# Varying a minibinder against a Vibrio GGDEF domain protein

The surface this binder covers, on a GGDEF domain-containing protein from Vibrio, is a largely hydrophobic helical face bordered by polar loops. The binder, 74 residues long, lies across it with two helices and the loop between them.

Target sequence: MSLNESMLSSNSHSALSGIYDPLTDLYNRNLFIQVSNALLRISIRQKMPVCIAMISLDRFDEMESSETDIVVKASANLLKQVTRDSDVLSHFDKDKFALLLYNCNHQSSKMVADRIHHQIQDHIEFHNQPVSISIGLAEFDNSLSERLENLSDQLVEDALHAMTHYH

Starting binder: DSEEQFEQMKAIKKIFEKVEDNIDKEDFGEYGAGENNEEFAKEIKKYIALTKNKIELYEETGDEEVLKKFKELF

Modelled complex:
């Protein structure tokens, strides 16, 4: 096992697949959930506001697969540029990105969502049209018990329920 | 599996370090700086230190129980 550099490199690459999404190099869904759960427990203890933004590429199933990778990669790169290093950004699902905004109240999360919308509208196109997106925002209820499991899952579900189409 | 969990632990530490580094910077304030930034910074530093200790212990021992106990921190 791992008797040469080729095998070590292969093992390291496999281990990184548990962290990063290979298409976008953003965090994957699993790592996002783990980090978010940790930060949400700190939010409860310190009453630090936290929001999530779920960002969905509209009509993703109507795009050809050879073209979806291009749009997803471009969107991921743009999201990295317009979010802070301390924000937690992931490629959460085929058509969805998740963004955890710690120390961010609901009003501030709206400002972030508007900035994301404008940036994607201005820079990401598919068939000569701006890519259409939907964004759902949810502010974490930091009055919850930190003994609750799956804090991140509930917050994601709340954001998905709040999702609205942007033009 | 164990190698994946170890890499996840190191990635989580880096994320916490980015969070800590940004608590007192100008960019942090636009998101509505929390009223408990000092206590938040202390909590983040605590988790960074705990995670660093788990990383070092795993590097020294290879003990998979270290990885299991890390997940219990959350």
């Amino acid at each position: 096992m791992s008797l040469n550099e080729s095998m070590l490199s292969s093992n390291s690459h496999s281990a990184l697949s548990g962290i990063y999404d290979p298409l976008t190099d953003l965090y994957n869904r699993n790592l996002f959930i783990q980090v978010s759960n940790a930060l949400l427990r700190i939010s409860i203890r310190q009453k630090m506001p936290v929001c999530i933004a779920m960002i969905s590429l509209d009509r993703f199933d109507e795009m050809e697969s050879s073209e979806t990778d291009i749009v997803v990669k471009a969107s991921a790169n743009l999201l990295k540029q317009v979010t802070r290093d301390s924000d937690v950004l992931s490629h959460f699902d085929k058509d969805k990105f998740a963004l955890l905004l710690y120390n961010c109240n609901h009003q501030s999360s709206k400002m972030v969502a508007d900035r994301i919308h404008h940036q994607i509208q201005d820079h990401i196109e598919f068939h000569n049209q701006p890519v259409s997106i939907s964004i759902g925002l949810a502010e974490f209820d930091n009055s919850l018990s930190e003994r609750l499991e799956n804090l991140s899952d509930q917050l994601v579900e709340d954001a998905l329920h709040a999702m609205t189409h942007y033009h | 599996d164990s190698e994946e969990q170890f890499e996840q632990m190191k990635a989580i530490k880096k994320i916490f370090e980015k969070v800590e580094d940004n608590i007192d910077k100008e960019d942090f304030g636009e998101y509505g700086a929390g009223e408990n930034n000092e206590e938040f910074a202390k909590e983040i530093k605590k988790y960074i230190a705990l995670t660093k200790n788990k990383i070092e212990l795993y590097e020294e021992t290879g003990d998979e129980e270290v990885l299991k106990k890390f997940k219990e921190l959350f």

All structures and binding effects here come from computation, with no measurement behind them. Each variant is compared with the template, the best design so far.

## Y to F at position 47

Y47, in the binder's second helix, rests on target I42 and hydrogen bonds to R45. The predicted verdict on phenylalanine is beneficial, and this variant becomes the template. Without the hydroxyl, the ring settles against target A38, probably a better setting for a nonpolar group.

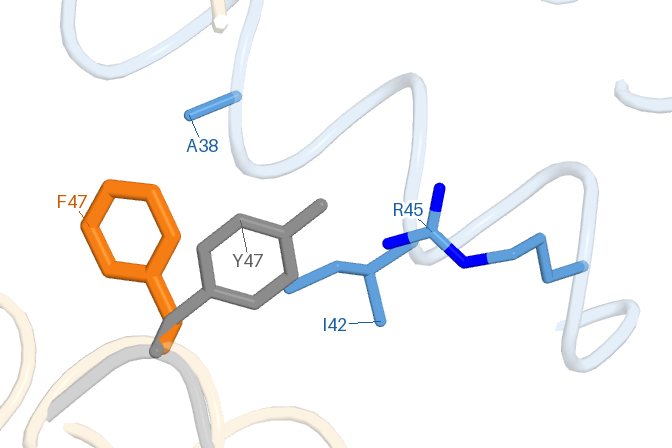
Y to F at position 47, with the old side chain gray, the new one orange, and target A38, I42 and R45 blue. The close-ups each come from a single predicted structure, whose polar contacts are dashed; the text follows the consensus of the predictions, so the two can differ.

## F to H at position 40

Binder F40, also in the second helix, contacts target I42, M48 and Y102. With histidine, the complex is expected to be about as stable as before, so the template stays. H40 leaves I42 for Q46 and hydrogen bonds to Y102, perhaps an even trade.

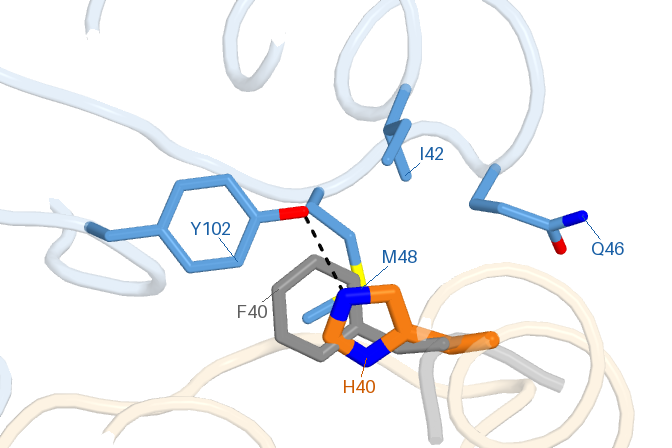
F to H at position 40, with target I42, Q46, M48 and Y102.

## F to L at position 28

The binder's loop residue F28 lies against target R84, Y102 and N103. Predicted binding holds with leucine, which is not adopted. L28 only grazes R84 and N103, suggesting that the ring contributes little.

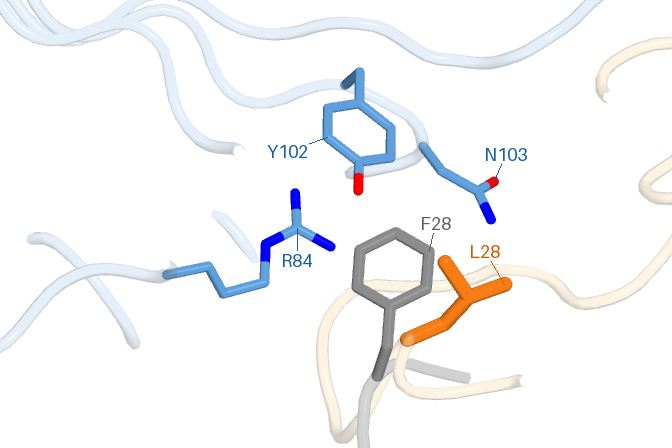
F to L at position 28, with target R84, Y102 and N103.

## Q to K at position 8

Q8, in the binder's first helix, hydrogen bonds to the backbone of target G18. The lysine variant is modelled to perform like the template and is set aside. Its long side chain lies along G18 and I19, which may offset the lost bond.

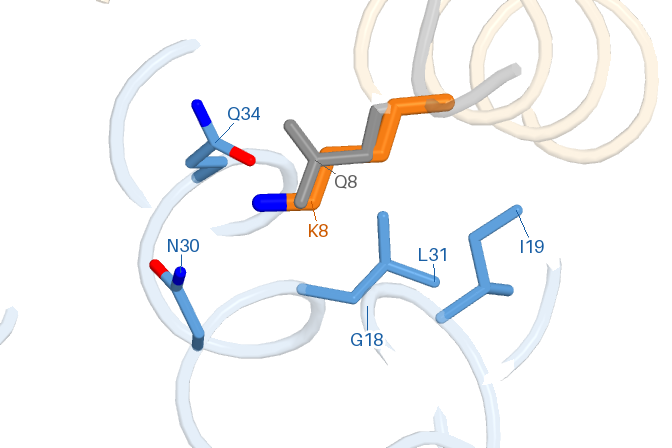
Q to K at position 8, with target G18, I19, N30, L31 and Q34.

## L to Y at position 73

L73, in the binder's third helix, bonds through its backbone to target R41. Tyrosine is predicted to be inconsequential and is not kept. It merely brushes A38 and R41, so this position seems peripheral.

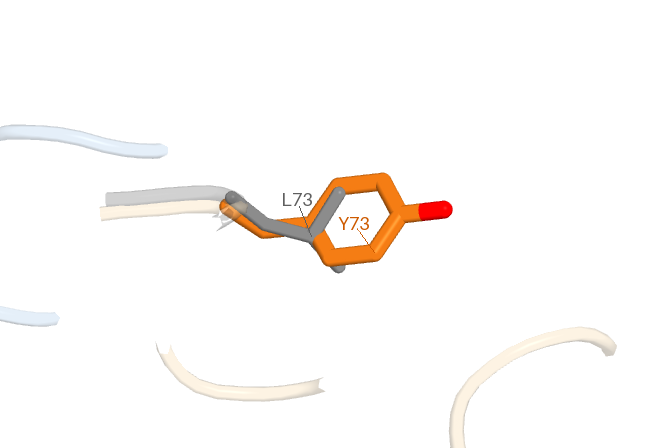
Y in place of L at binder position 73.

## E to A at position 3, F to H at 40, I to V at 44

Binder E3 touches target A15, F40 meets I42, M48 and Y102, and I44 skims L39 and I42. The computed stability of the complex is about the same, and the template stands. H40 again bonds to Y102, while A3 and V44 make only slight contact. Trimming these two side chains appears tolerable.

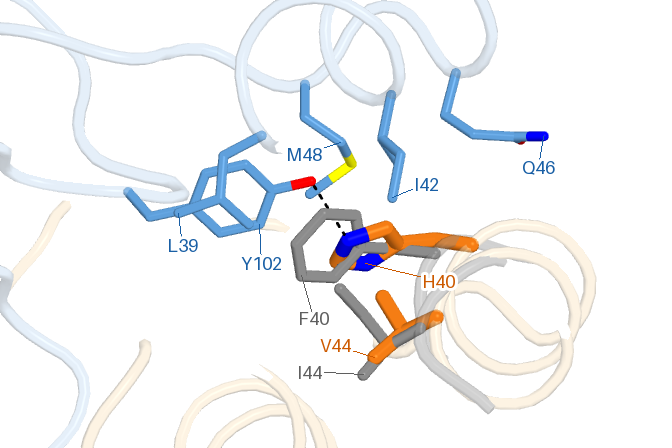
F to H at position 40 and I to V at 44, with target L39, I42, Q46, M48 and Y102.

## A to S at position 11, Y to W at 31, E to D at 39

Binder A11 sits on target I19, the loop's Y31 lies against R84, C104 and V112, and E39 grazes Q46. Predicted binding worsens, and the mutations are dropped. S11 and D39 keep the old contacts, while W31 trades C104 for T83. The larger ring may fit poorly, or serine may suit the nonpolar I19 less well.

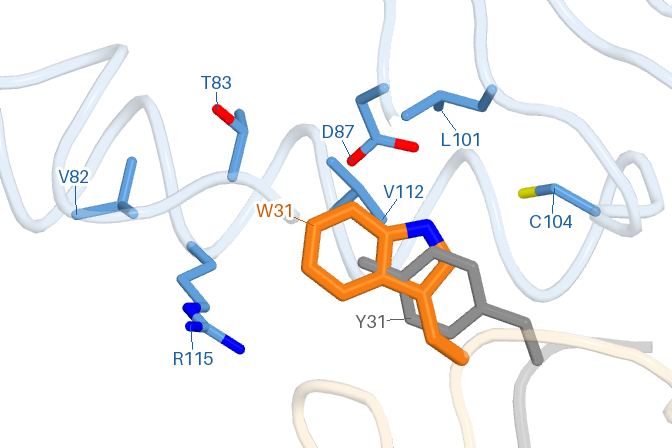
Y to W at position 31, with target V82, T83, D87, L101, C104, V112 and R115.

## F to W at position 28

Binder F28 contacts target R84, Y102 and N103. Tryptophan is expected to match the template and is not retained. W28 keeps Y102 and N103 but loses R84. With leucine also tolerated, size seems to matter little here.

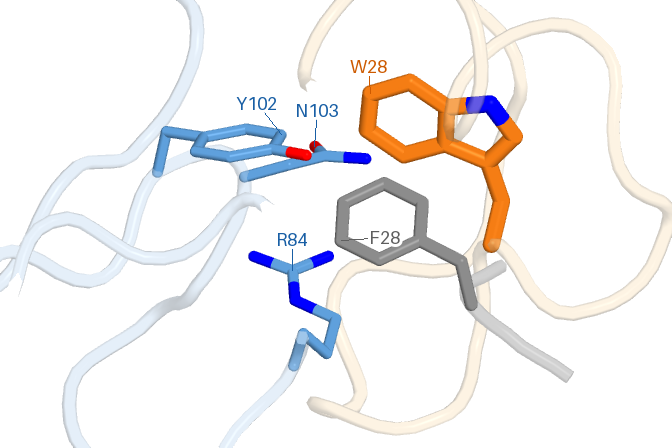
F to W at position 28, with target R84, Y102 and N103.

## F to L at position 40, E to D at 43

Binder F40 meets target I42, M48 and Y102, while E43 forms a salt bridge with R45 and a hydrogen bond with Q46. The pair is predicted to be beneficial, and both enter the template.

L40 rests on Q46 and M48, and D43 preserves both polar links. Binder F16 now reaches target I42, and binder I23 reaches Y102. The smaller side chains may let the helices settle differently, though neither mutation can be credited alone.

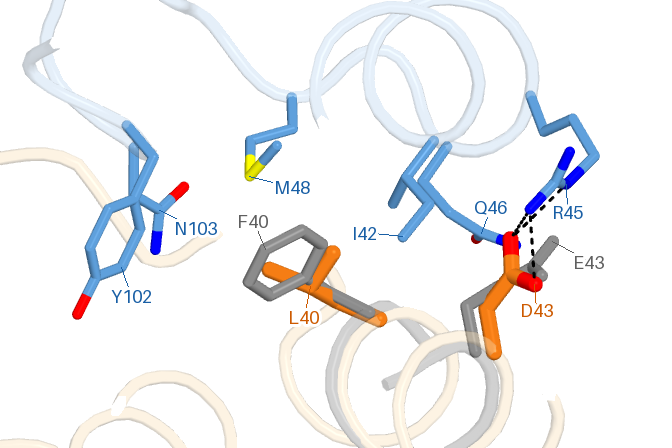
F to L at position 40 and E to D at 43, with target I42, R45, Q46, M48, Y102 and N103.

## E to M at position 39, L to F at 40, D to Y at 43

Binder E39 skims target Q46, L40 touches Q46 and M48, and D43 bonds to R45 and Q46. With these mutations the modelled complex is less stable, so they are discarded. M39 stays marginal, F40 regains its former contacts, and Y43 lies against R45 and Q46 without bonding. The lost charge pair is a plausible cause, although restoring F40 may also cost something.

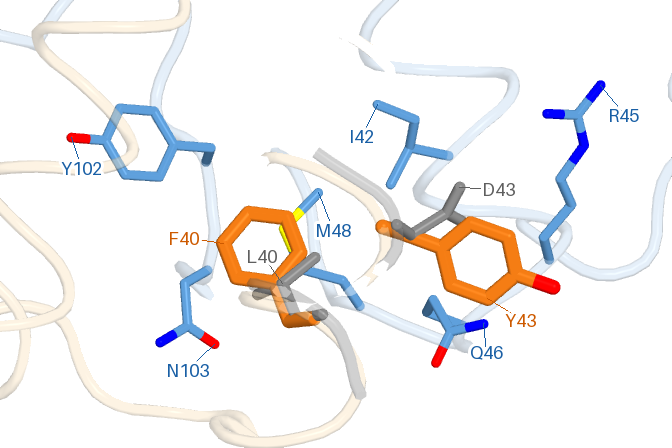
L to F at position 40 and D to Y at 43, with target I42, R45, Q46, M48, Y102 and N103.

## Y to N at position 31, I to W at 44

Binder Y31 nestles among target R84, L101, C104 and V112 and hydrogen bonds to D87 and S108. Binder I44 touches target I42. Predicted binding worsens sharply, and the template is unchanged.

The binder shifts on the target. N31 only brushes P49, while W44 pushes in among L39, I42, Q46 and Y102. Its bulk may displace the binder, but this variant cannot separate that from the loss of tyrosine.

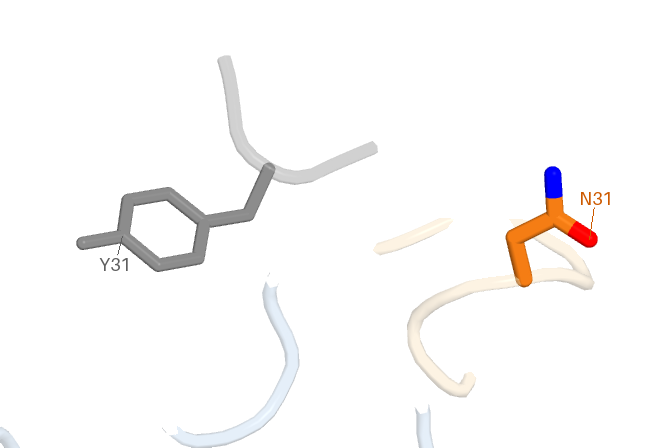
Y to N at position 31, with the old binder laid onto the new pose.

## E to V at position 3

Near the binder's N terminus, E3 touches target A15. The valine variant performs like the template in the prediction and is left behind. V3 contacts N11 instead, consistent with a permissive edge.

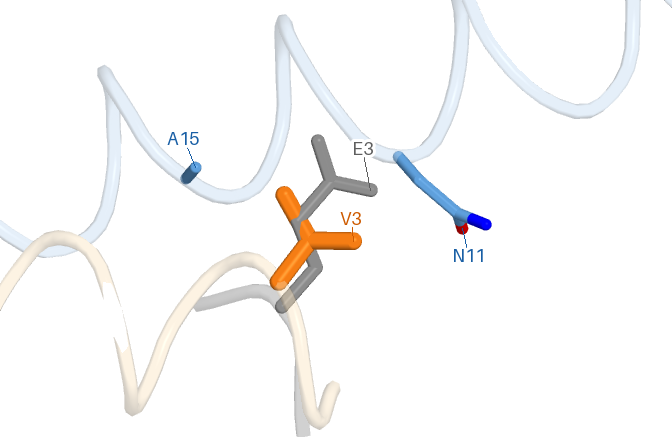
E to V at position 3, with target N11 and A15.

## V to I at position 19, A to G at 33, F to L at 74

In the binder, V19 touches target Y102, A33 touches P49 and N103, and the terminal F74 rests on Q34 and A38. The computed verdict is beneficial, and all three join the template.

I19 extends to L39, G33 forms a backbone-to-backbone hydrogen bond with N103, and L74 keeps Q34 and a backbone bond to R41. Fuller hydrophobic packing and a closer-fitting loop could both help, but their shares are unknown.

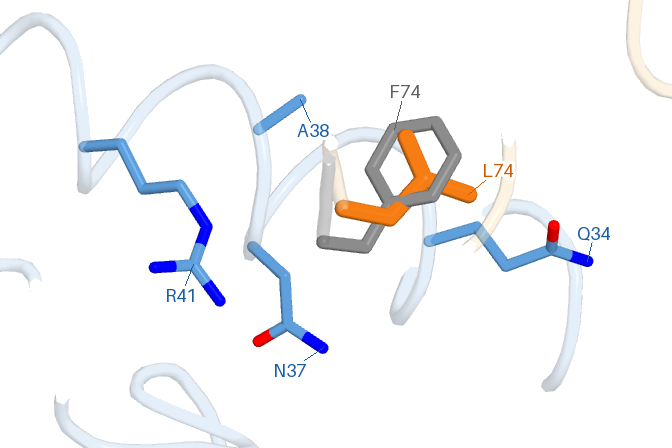
F to L at position 74, with target Q34, N37, A38 and R41.

## N to D at position 22, G to Q at 29, I to T at 44

Binder N22 hydrogen bonds to target Y102, G29 has no consistent partner, and I44 touches I42. The complex is predicted to be far less stable, and nothing is carried forward.

The binder moves, and its Q8 loses the bond to target G18. D22 bonds to S86 and Y102, while Q29 and T44 hardly reach the target. The loop may need glycine's flexibility, or position 44 a nonpolar side chain.

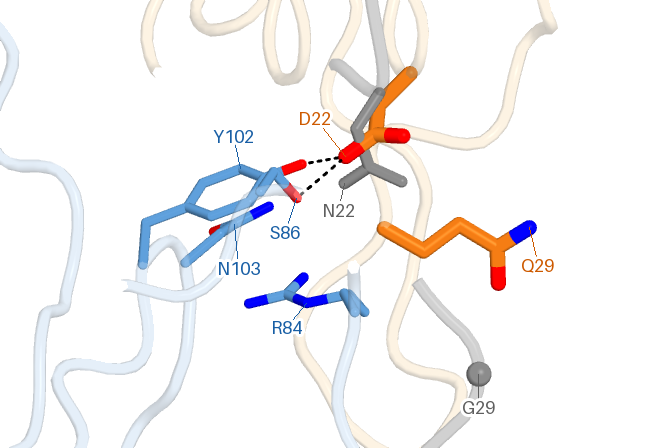
N to D at position 22 and G to Q at 29, with target R84, S86, Y102 and N103.

## K to R at position 18

K18, in the binder's first helix, touches target S86 and forms a salt bridge with D85. Modelled binding holds with arginine, so lysine stays. R18 exchanges the bridge for a hydrogen bond to Y27, apparently of similar worth.

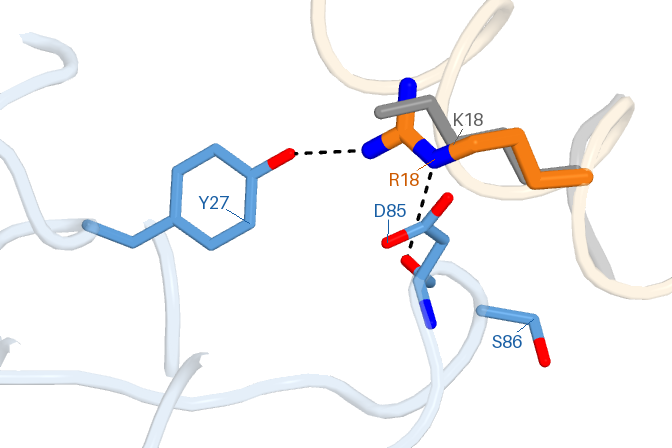
K to R at position 18, with target Y27, D85 and S86.

## N to D at position 22, G to V at 34

Binder N22 bonds to target Y102, and the backbone of G34 to N103. The variant is expected to equal the template and is not adopted. Both bonds survive, and D22 adds one to S86. This points toward positions 29 or 44 as the source of the earlier loss alongside D22.

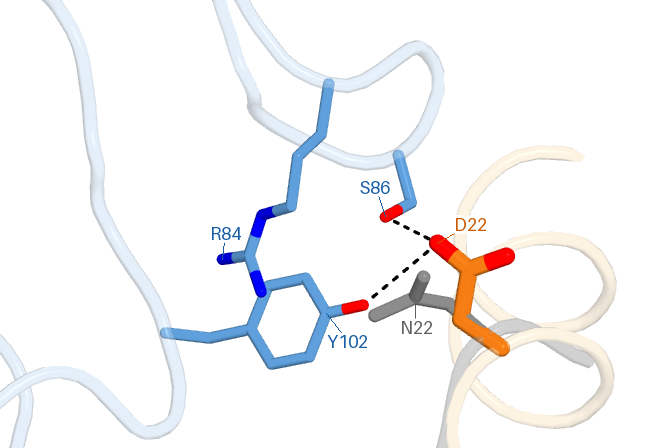
N to D at position 22, with target R84, S86 and Y102.

## K to R at position 18, N to D at 22, Y to N at 31

Binder K18 pairs with target D85, N22 bonds to Y102, and Y31 fills its site beside D87 and V112. The combination is predicted to be inconsequential, and the template remains.

R18 bonds to Y27 and D22 gains a salt bridge with R84, while N31 has no lasting contact. The new bonds may compensate, or tyrosine may matter less than its contacts suggest. Either reading casts more suspicion on W44 in the earlier N31 variant.

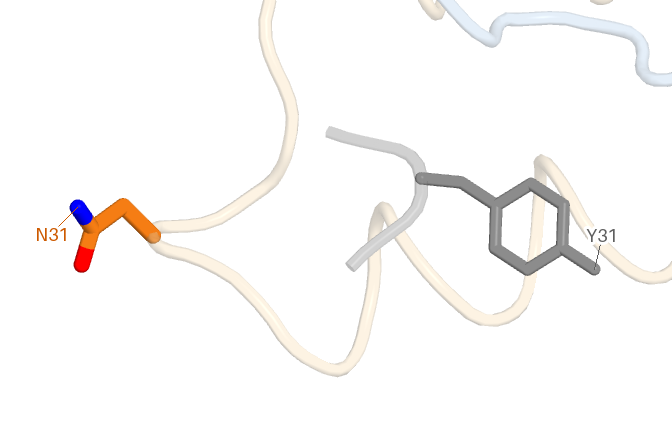
Y to N at position 31, with the old binder laid onto the new pose.

## What this target wants from a binder

The best design carries I19, G33, L40, D43, F47 and L74. It is predicted to bind far better than the start, with a confidently modelled interface.

Final binder: DSEEQFEQMKAIKKIFEKIEDNIDKEDFGEYGGGENNEELAKDIKKFIALTKNKIELYEETGDEEVLKKFKELL

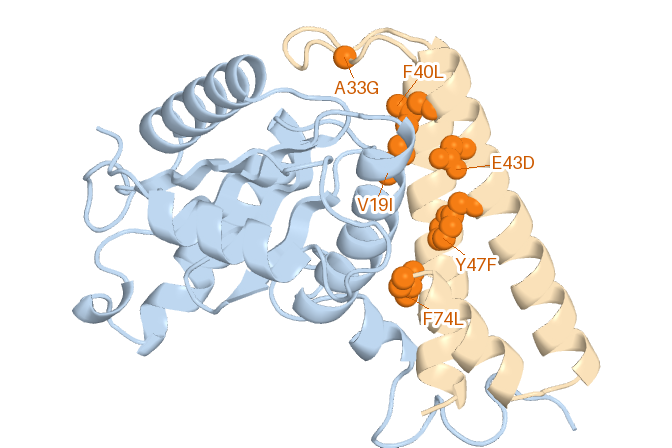
The final complex, with the target pale blue, the binder pale orange and side chains that differ from the start as orange spheres.

The predictions favor nonpolar side chains over the target's helical face. Binder I12, I15, F16 and I19 cover target L31, V35, A38, L39 and I42, though only position 19 was varied among them. Phenylalanine at 47, the one gain traced to a single mutation, adds to this cover.

Around that patch, they favor leucine at 40 together with aspartate at 43, which faces target R45 and Q46, and a loop whose backbone bonds to N103. Y31 is well embedded but dispensable in at least one combination. Positions 3, 8, 18, 28 and 73 tolerate the substitutions tried.

The predictions advise caution with a bulky or polar residue at 44, replacing glycine at 29, removing the acid at 43, and tryptophan at 31. Each appears only alongside other mutations, so these are suspected liabilities, not isolated ones.